# Shaping an antibody interface against TusB

The target is TusB, a sulfurtransferase complex subunit from Acinetobacter. Its site combines largely hydrophobic strands with flanking helices and polar loops.

Target sequence: MSTLFLIQSDFAATPHILNKLQSLYMQDDFIILMGEAVQFITDAFLQTLNKIYLLETDCDTLMNLDIKNIEIIQYQDFAKLCIQHTRCISLK

Starting antibody Fv: VH: EVQLVESGGGLVQPGGSLRLSCAASGFTFSDYKIHWVRQAPGQGLEWVAYINLILDTTSYADSVKGRFTISADTSKNTAYLQMNSLRAEDTAVYYCARGNDGDPGGNNNNHFEYWGQGTLVTVSS VL: DIQMTQSPSSLSASVGDRVTITCRASQSILNFFAWYQQKPGKAPKLLIYSATSLQSGVPSRFSGSRSGTDFTLTISSLQPEDFATYYCQQWDHRSYRITFGQGTKVEIK

Co-folded model of the target and the binder:
Amino acid sequence: MSTLFLIQSDFAATPHILNKLQSLYMQDDFIILMGEAVQFITDAFLQTLNKIYLLETDCDTLMNLDIKNIEIIQYQDFAKLCIQHTRCISLK
Amino acid sequence: EVQLVESGGGLVQPGGSLRLSCAASGFTFSDYKIHWVRQAPGQGLEWVAYINLILDTTSYADSVKGRFTISADTSKNTAYLQMNSLRAEDTAVYYCARGNDGDPGGNNNNHFEYWGQGTLVTVSS
Amino acid sequence: DIQMTQSPSSLSASVGDRVTITCRASQSILNFFAWYQQKPGKAPKLLIYSATSLQSGVPSRFSGSRSGTDFTLTISSLQPEDFATYYCQQWDHRSYRITFGQGTKVEIK
């Protein structure tokens, strides 16, 4: 059973939240970065992961970045991920 | 090793129907998108549809939307393309395709590293 | 939908020449962009993914670059096995749709 992590922290809190995520993360867990947290996509821990989900509405800051381990989703697919997971943890 | 094998092509009259199969092996089928791409004789590549098995979502090109349905049976590691209301312009070789493994991570599902050999569909009156 | 304008439609070149092929997207896209080679009777072969990344097993004479909405495939020194048709491809995160360019046929003089 995998966990869905929603990373919703503001810019100032996100470094601490990513350290907390690293301590909680288990192989095959799902991660969605949202809002200001998306600015930390190049974080060393995040770049070791197979896939990170991002909402299409949060992608403006990613123009011209060469990031390979992301999948861009629309809100209906975000809702499907939330429904698919019985354990969903929001970190903010 | 990753393998994709298409089947189900043939000759069909306009207005008819045909179902293509893409049998997959050598990878965890449900972790990937499976795409169909077609190529009419002497023409370029045209993406047709995909199914994303993680999100249970599909996407279709405008040229086939409403007529074609992509689906999958994960117990058989097989994707299907149901083609209805076929037209002469649907005549093509149909490939199924899967994304590359890429660095880092194993899920570059929109750049097609793996292709089948194709199956020919001819729509002729 | 995003339109991909690929040019030229064909070109002739000699072994050893530098060859460039371009695709222009009709609007801004992320780096979900690839280049393929196709020889007659064969499935396409992925050359470049993520706009600039060389696929494993592809010779280093192939390279991809990007400037804004303009994407370029370069063959630094054309070899006899490189005459083929080349396609660009993009995935649009806004529509979940994929578009190929119309192709460029490279012929050896």

All structures and binding changes here come from computation, not experiment. Numbering is sequential along each chain; binder residues carry VH or VL, and unprefixed residues are the target's. Each candidate is built from and compared with the incumbent, the best design so far.

## The strands and flanking helices

The first candidate combines VL I29F and VL Y96E. VL Ile29 grazes Met63, while VL Tyr96 lies against Ile73, Gln74 and Asp77, hydrogen-bonding to Asp77 and the Gln74 backbone. What these swaps do to predicted binding is weaken it greatly. No reliable pose emerges; glutamate probably sacrifices ring packing and repels Asp77.

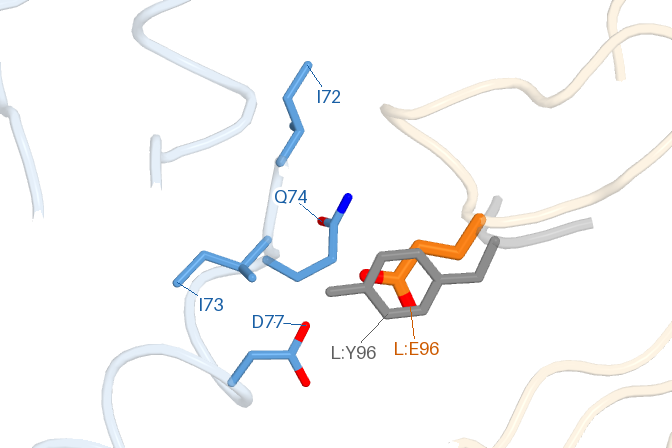
VL Y96E beside Ile73, Gln74 and Asp77, with the old side chain gray, the new orange and target residues blue. Throughout, dashed lines are the polar contacts of just the one model drawn; the text counts only contacts that most of the models share.

Next come VH L55A, VL S28A and VL Y96V. Besides the tyrosine, these replace a leucine touching Asp77 and Leu81 and a serine brushing Met63. Following the swaps, the Fv is predicted to bind far more weakly. It cannot be placed confidently, perhaps because shorter side chains leave gaps around Asp77.

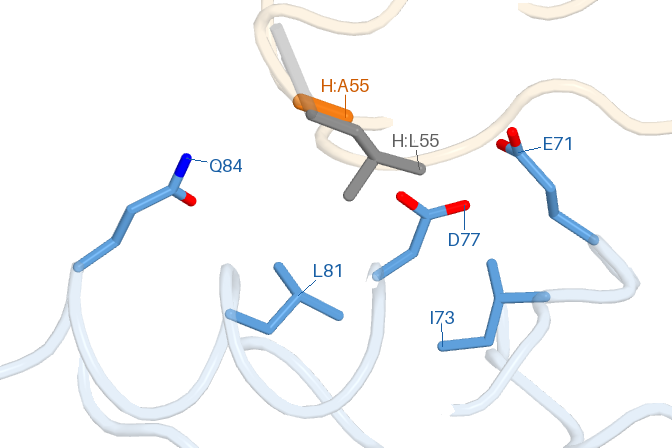
VH L55A, overlaid on the incumbent's pose, near Asp77 and Leu81.

VH I54D, VL S28G and VL F32L alter contacts with Phe30 and Gln84, with Met63, and with Ile70 and Ile72, respectively. The computed verdict: strongly affinity-reducing. The pose is uncertain, but two hydrophobic patches plausibly lose cover.

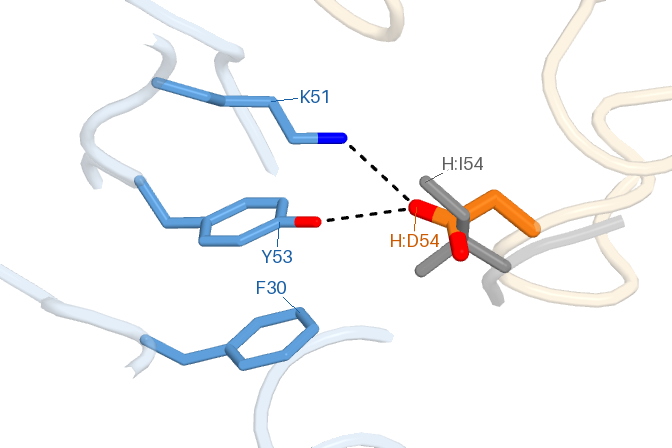
VH I54D near Phe30, Lys51 and Tyr53.

Another candidate joins VL L30F and VL R94S to VL Y96R. VL Leu30 touches Leu62, Met63 and Ile72; the VL Arg94 backbone bonds to Gln74. In the computational screen, this set weakens binding. Phenylalanine adds Cys59, serine bonds to Glu56, and the new arginine pairs with Asp77, apparently without repaying the tyrosine's lost contacts.

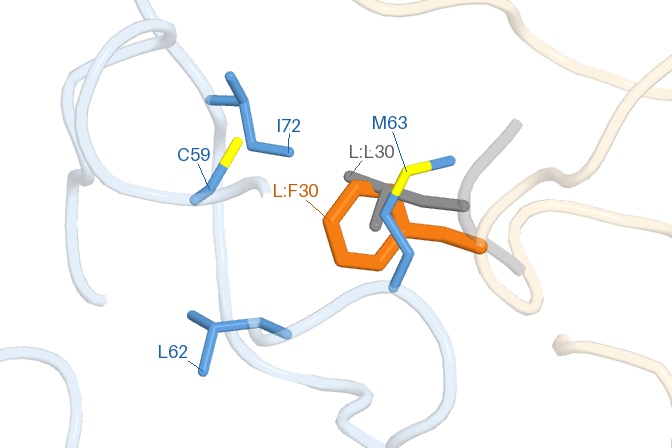
VL L30F among Cys59, Leu62, Met63 and Ile72.

VH D31R, VH G106P and VL H93Y replace an aspartate without a steady partner, a glycine grazing Asn50 and a histidine against Ile72. Their predicted effect is to strengthen binding, and this candidate becomes the incumbent. Arginine brushes Asp28, proline brushes Asn50 and Lys68, and tyrosine spans Glu56, Cys59 and Ile72, although VL Trp91 leaves Ile72. The larger ring may help, but its contribution is not isolated.

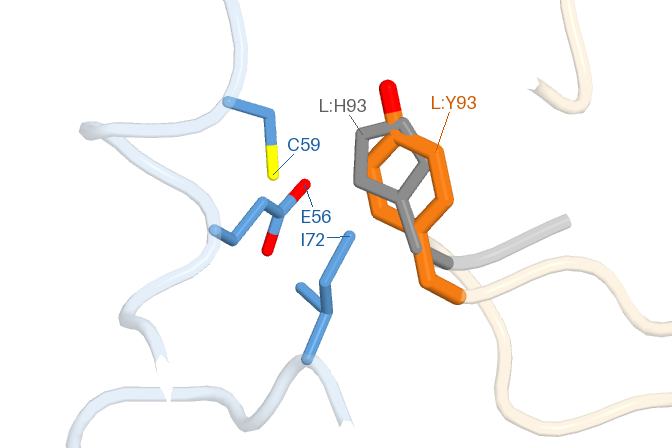
VL H93Y beside Glu56, Cys59 and Ile72.

## The target's polar loops

VH L55G, VL N31K and VL S50E change the leucine at Asp77 and Leu81, an asparagine bonded to Asp66 and the Ile67 backbone, and a serine against Lys68. With these swaps, modelled binding is much weaker, and no dependable pose forms. The new charges look complementary, but may not replace close packing and hydrogen bonds.

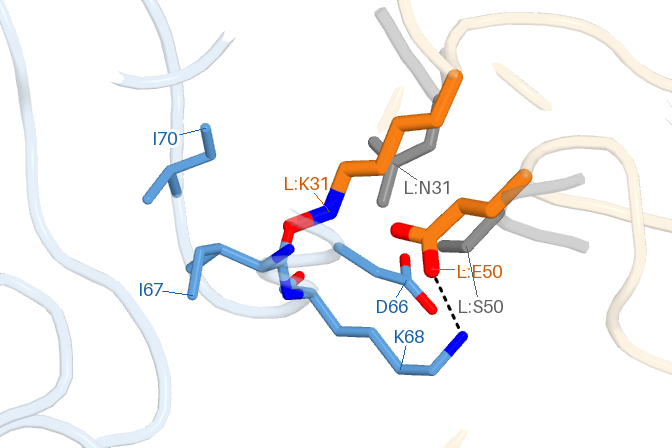
VL N31K and VL S50E near Asp66, Ile67 and Lys68.

VH G105T and VL L30T replace a glycine skimming Asn50 and a leucine now resting on Leu62. The prediction: affinity-reducing. VH Thr105 finds no steady partner, VL Thr30 only grazes Met63, and VL Asn31 loses its Ile67 bond. Threonine may be too short to cover the helix.

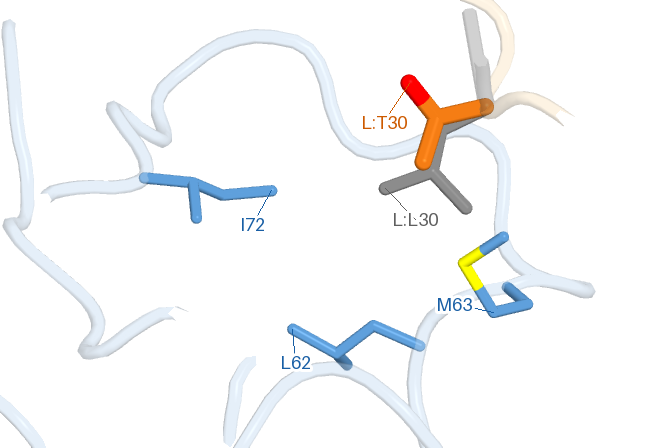
VL L30T near Leu62, Met63 and Ile72.

VH N107E and VH H111A change an asparagine lightly touching Asn50 and Lys51 and a histidine without lasting contact. The screen predicts stronger binding, so both swaps pass into the incumbent. Glutamate packs against Asn50 and hydrogen-bonds to it through backbone and side chain, possibly securing CDR-H3. Alanine makes no steady contact but could contribute indirectly.

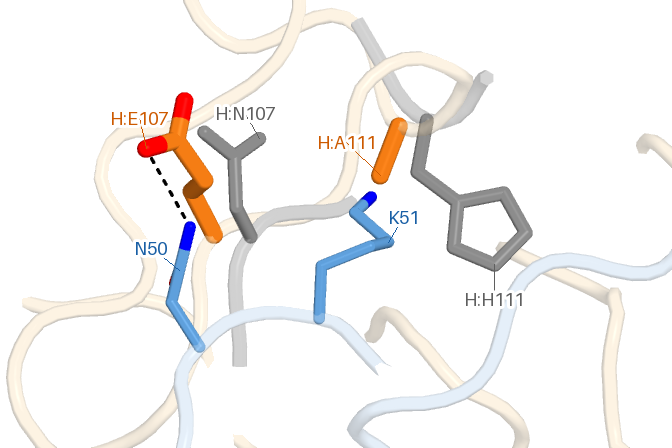
VH N107E and VH H111A with Asn50 and Lys51.

## The Asp77 helix and the Lys51 edge

VH L55Q, VH E107N and VL Y96Q alter the partners of Leu81, Asn50 and the Gln74–Asp77 patch. What they do in the model is weaken binding sharply. No trustworthy pose results; glutamine presumably mimics neither leucine nor tyrosine, and the reversion may forfeit the Asn50 bonds.

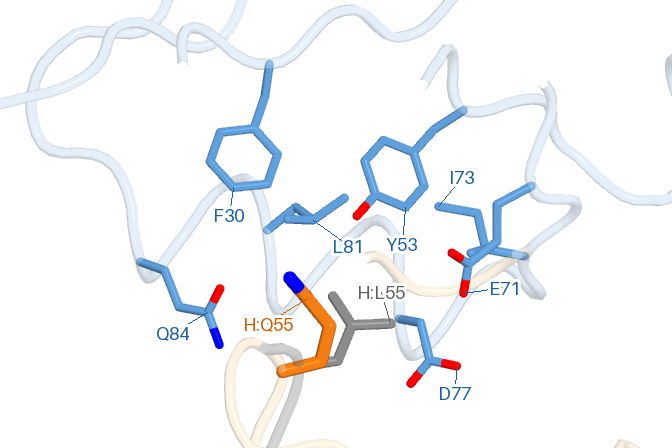
VH L55Q, overlaid on the incumbent's pose, near Ile73, Asp77 and Leu81.

VL Y96R returns with VH N52Y and VH I54L, whose original residues graze Glu71 and cover Phe30. Following these swaps, expected binding is far weaker. VH Tyr52 meets Glu71, VH Leu54 keeps Phe30, and VL Arg96 touches Gln74 and pairs with Asp77. Losing the Ile73 packing and Gln74 hydrogen bond may matter, as may VH Thr57 leaving Lys80.

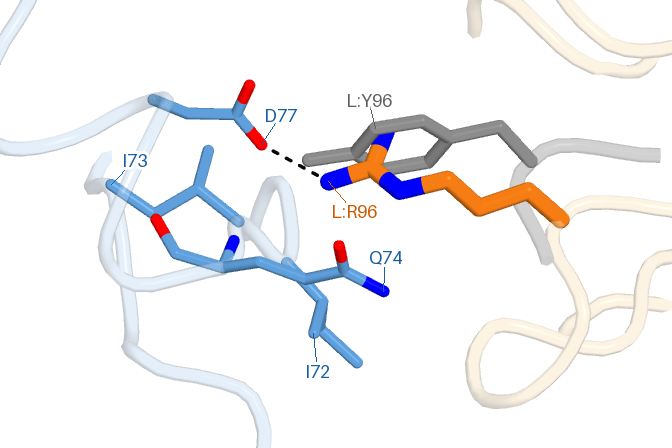
VL Y96R beside Ile73, Gln74 and Asp77.

VH L55V, VL F32M and VL Y96K replace residues covering Leu81, the Ile70–Ile72 pair and the Gln74–Asp77 patch. The modelled verdict: severely affinity-reducing. Without a credible pose, the loss of two aromatic rings is only a plausible explanation.

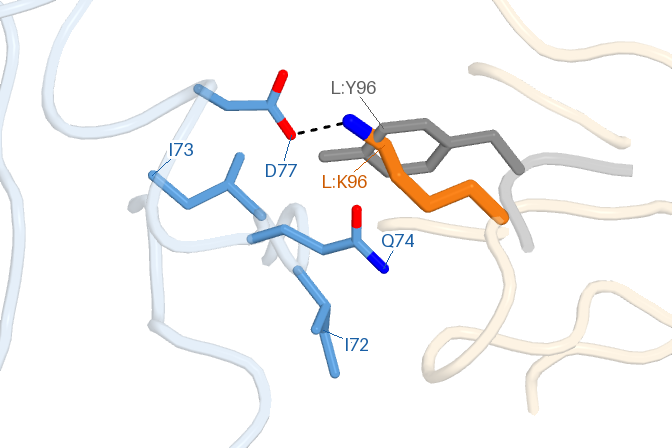
VL Y96K beside Ile73, Gln74 and Asp77.

VH D103K and VH N109E change an aspartate lacking steady contact and an asparagine brushing Lys51. In the screen, the pair is predicted to weaken binding greatly. Lysine remains unengaged, while glutamate forms a salt bridge with Lys51 but approaches Glu71. VH Pro106 and VH Glu107 lose Asn50 contacts, suggesting that the new charges displace the loop.

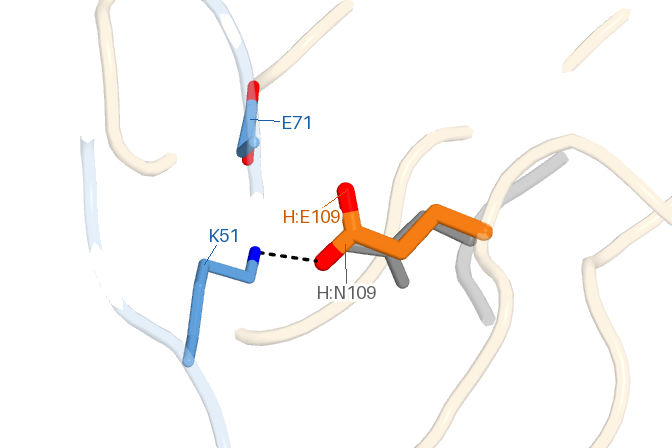
VH N109E near Lys51 and Glu71.

VH R31Y and VH L55F replace an arginine now salt-bridged to Asp28 and the leucine on Leu81. Their computed effect is to weaken binding substantially. Phenylalanine reaches Asp77, Lys80 and Leu81, but tyrosine holds nothing steadily, and VH Pro106 leaves Asn50, Lys68 and Asn69. Those losses probably outweigh the added packing.

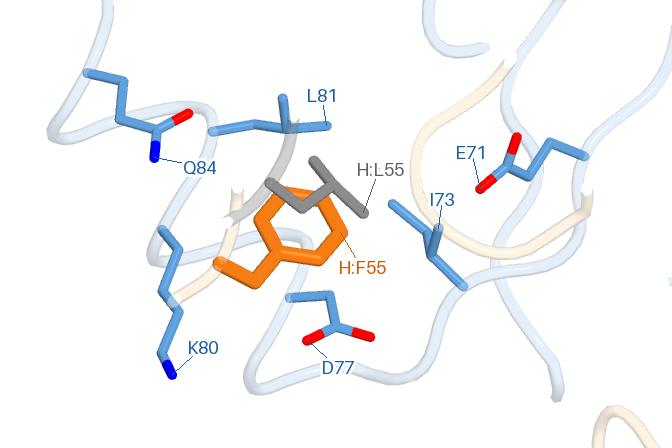
VH L55F beside Asp77, Lys80 and Leu81.

## The light chain around Ile72

VL Y93K and VL R94D replace the ring spanning Glu56, Cys59 and Ile72 and the residue whose backbone bonds to Gln74. After these swaps, the Fv is expected to bind much more weakly. Its placement is unresolved; lost ring packing and an added acid near Glu56 could both contribute.

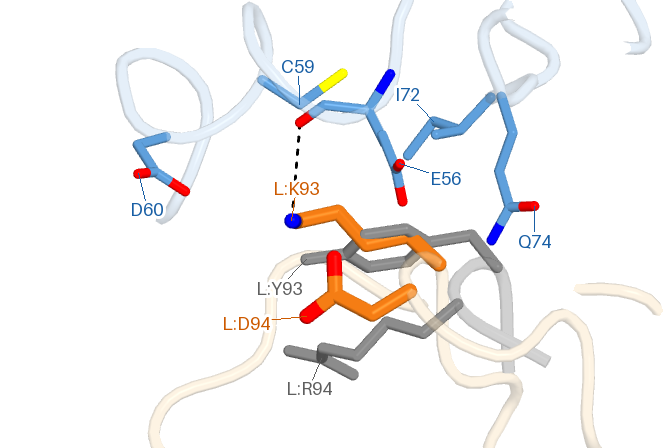
VL Y93K and VL R94D near Glu56, Cys59, Ile72 and Gln74.

VL F32Y adds a hydroxyl to the ring on Ile70 and Ile72, while VL Y96T shortens the partner of Ile73, Gln74 and Asp77. The prediction: strongly affinity-reducing. No convincing pose appears. Threonine likely lacks the reach, and the hydroxyl's effect cannot be separated.

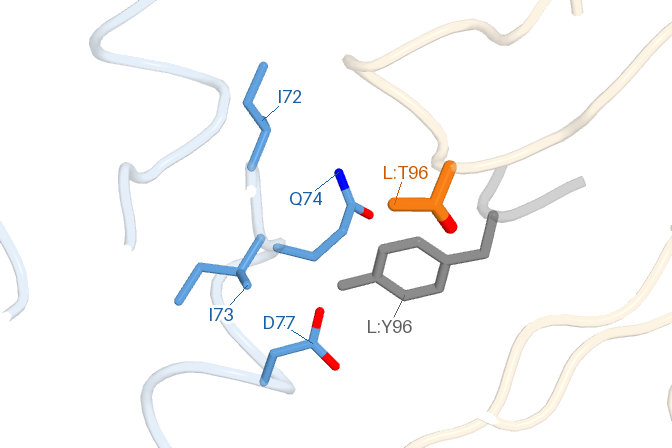
VL Y96T beside Ile73, Gln74 and Asp77.

VH D56T, VL F32S and VL T52H change a backbone partner of Lys80, the ring on Ile70 and Ile72, and a threonine bonded to Lys68. The screen predicts far weaker binding. VH Thr56 grazes Lys80, VL His52 meets Asp66, and VL Ser32 has no steady contact, while CDR-H3 loses some loop contacts. Uncovering the isoleucines is a likely cost.

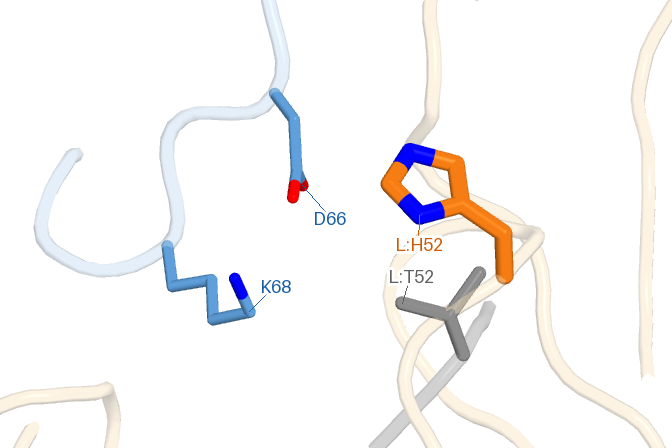
VL T52H near Asp66 and Lys68.

## The whole interface

The best design carries VH D31R, VH G106P, VH N107E, VH H111A and VL H93Y. It is predicted to bind far more strongly than the start, with moderate confidence in the modelled interface.

Final sequence: VH: EVQLVESGGGLVQPGGSLRLSCAASGFTFSRYKIHWVRQAPGQGLEWVAYINLILDTTSYADSVKGRFTISADTSKNTAYLQMNSLRAEDTAVYYCARGNDGDPGPENNNAFEYWGQGTLVTVSS VL: DIQMTQSPSSLSASVGDRVTITCRASQSILNFFAWYQQKPGKAPKLLIYSATSLQSGVPSRFSGSRSGTDFTLTISSLQPEDFATYYCQQWDYRSYRITFGQGTKVEIK

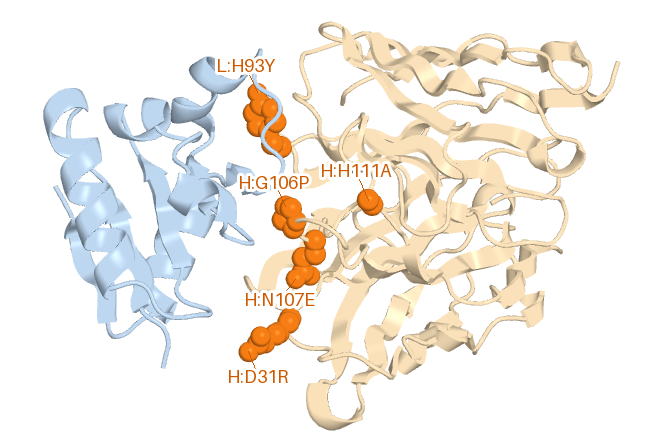
The final complex, with TusB pale blue, the Fv pale orange and changed side chains as orange spheres.

Because swaps always come in groups, preferences at single positions remain inferences. The predictions favor an aromatic center: VL Phe32 on Ile70 and Ile72, VL Tyr93 across Glu56, Cys59 and Ile72, and VL Tyr96 combining packing with hydrogen bonds at Gln74 and Asp77. Around it, they favor aliphatic side chains at VL Leu30, VH Ile54 and VH Leu55, and small polar residues facing Asp66 and Lys68. At the rim, they favor VH Arg31 opposite Asp28, with VH Pro106 and VH Glu107 at Asn50.

They disfavor shrinking hydrophobic side chains, trading rings for charges, and gaining a salt bridge or extra packing at the expense of CDR-H3's contacts with Asn50.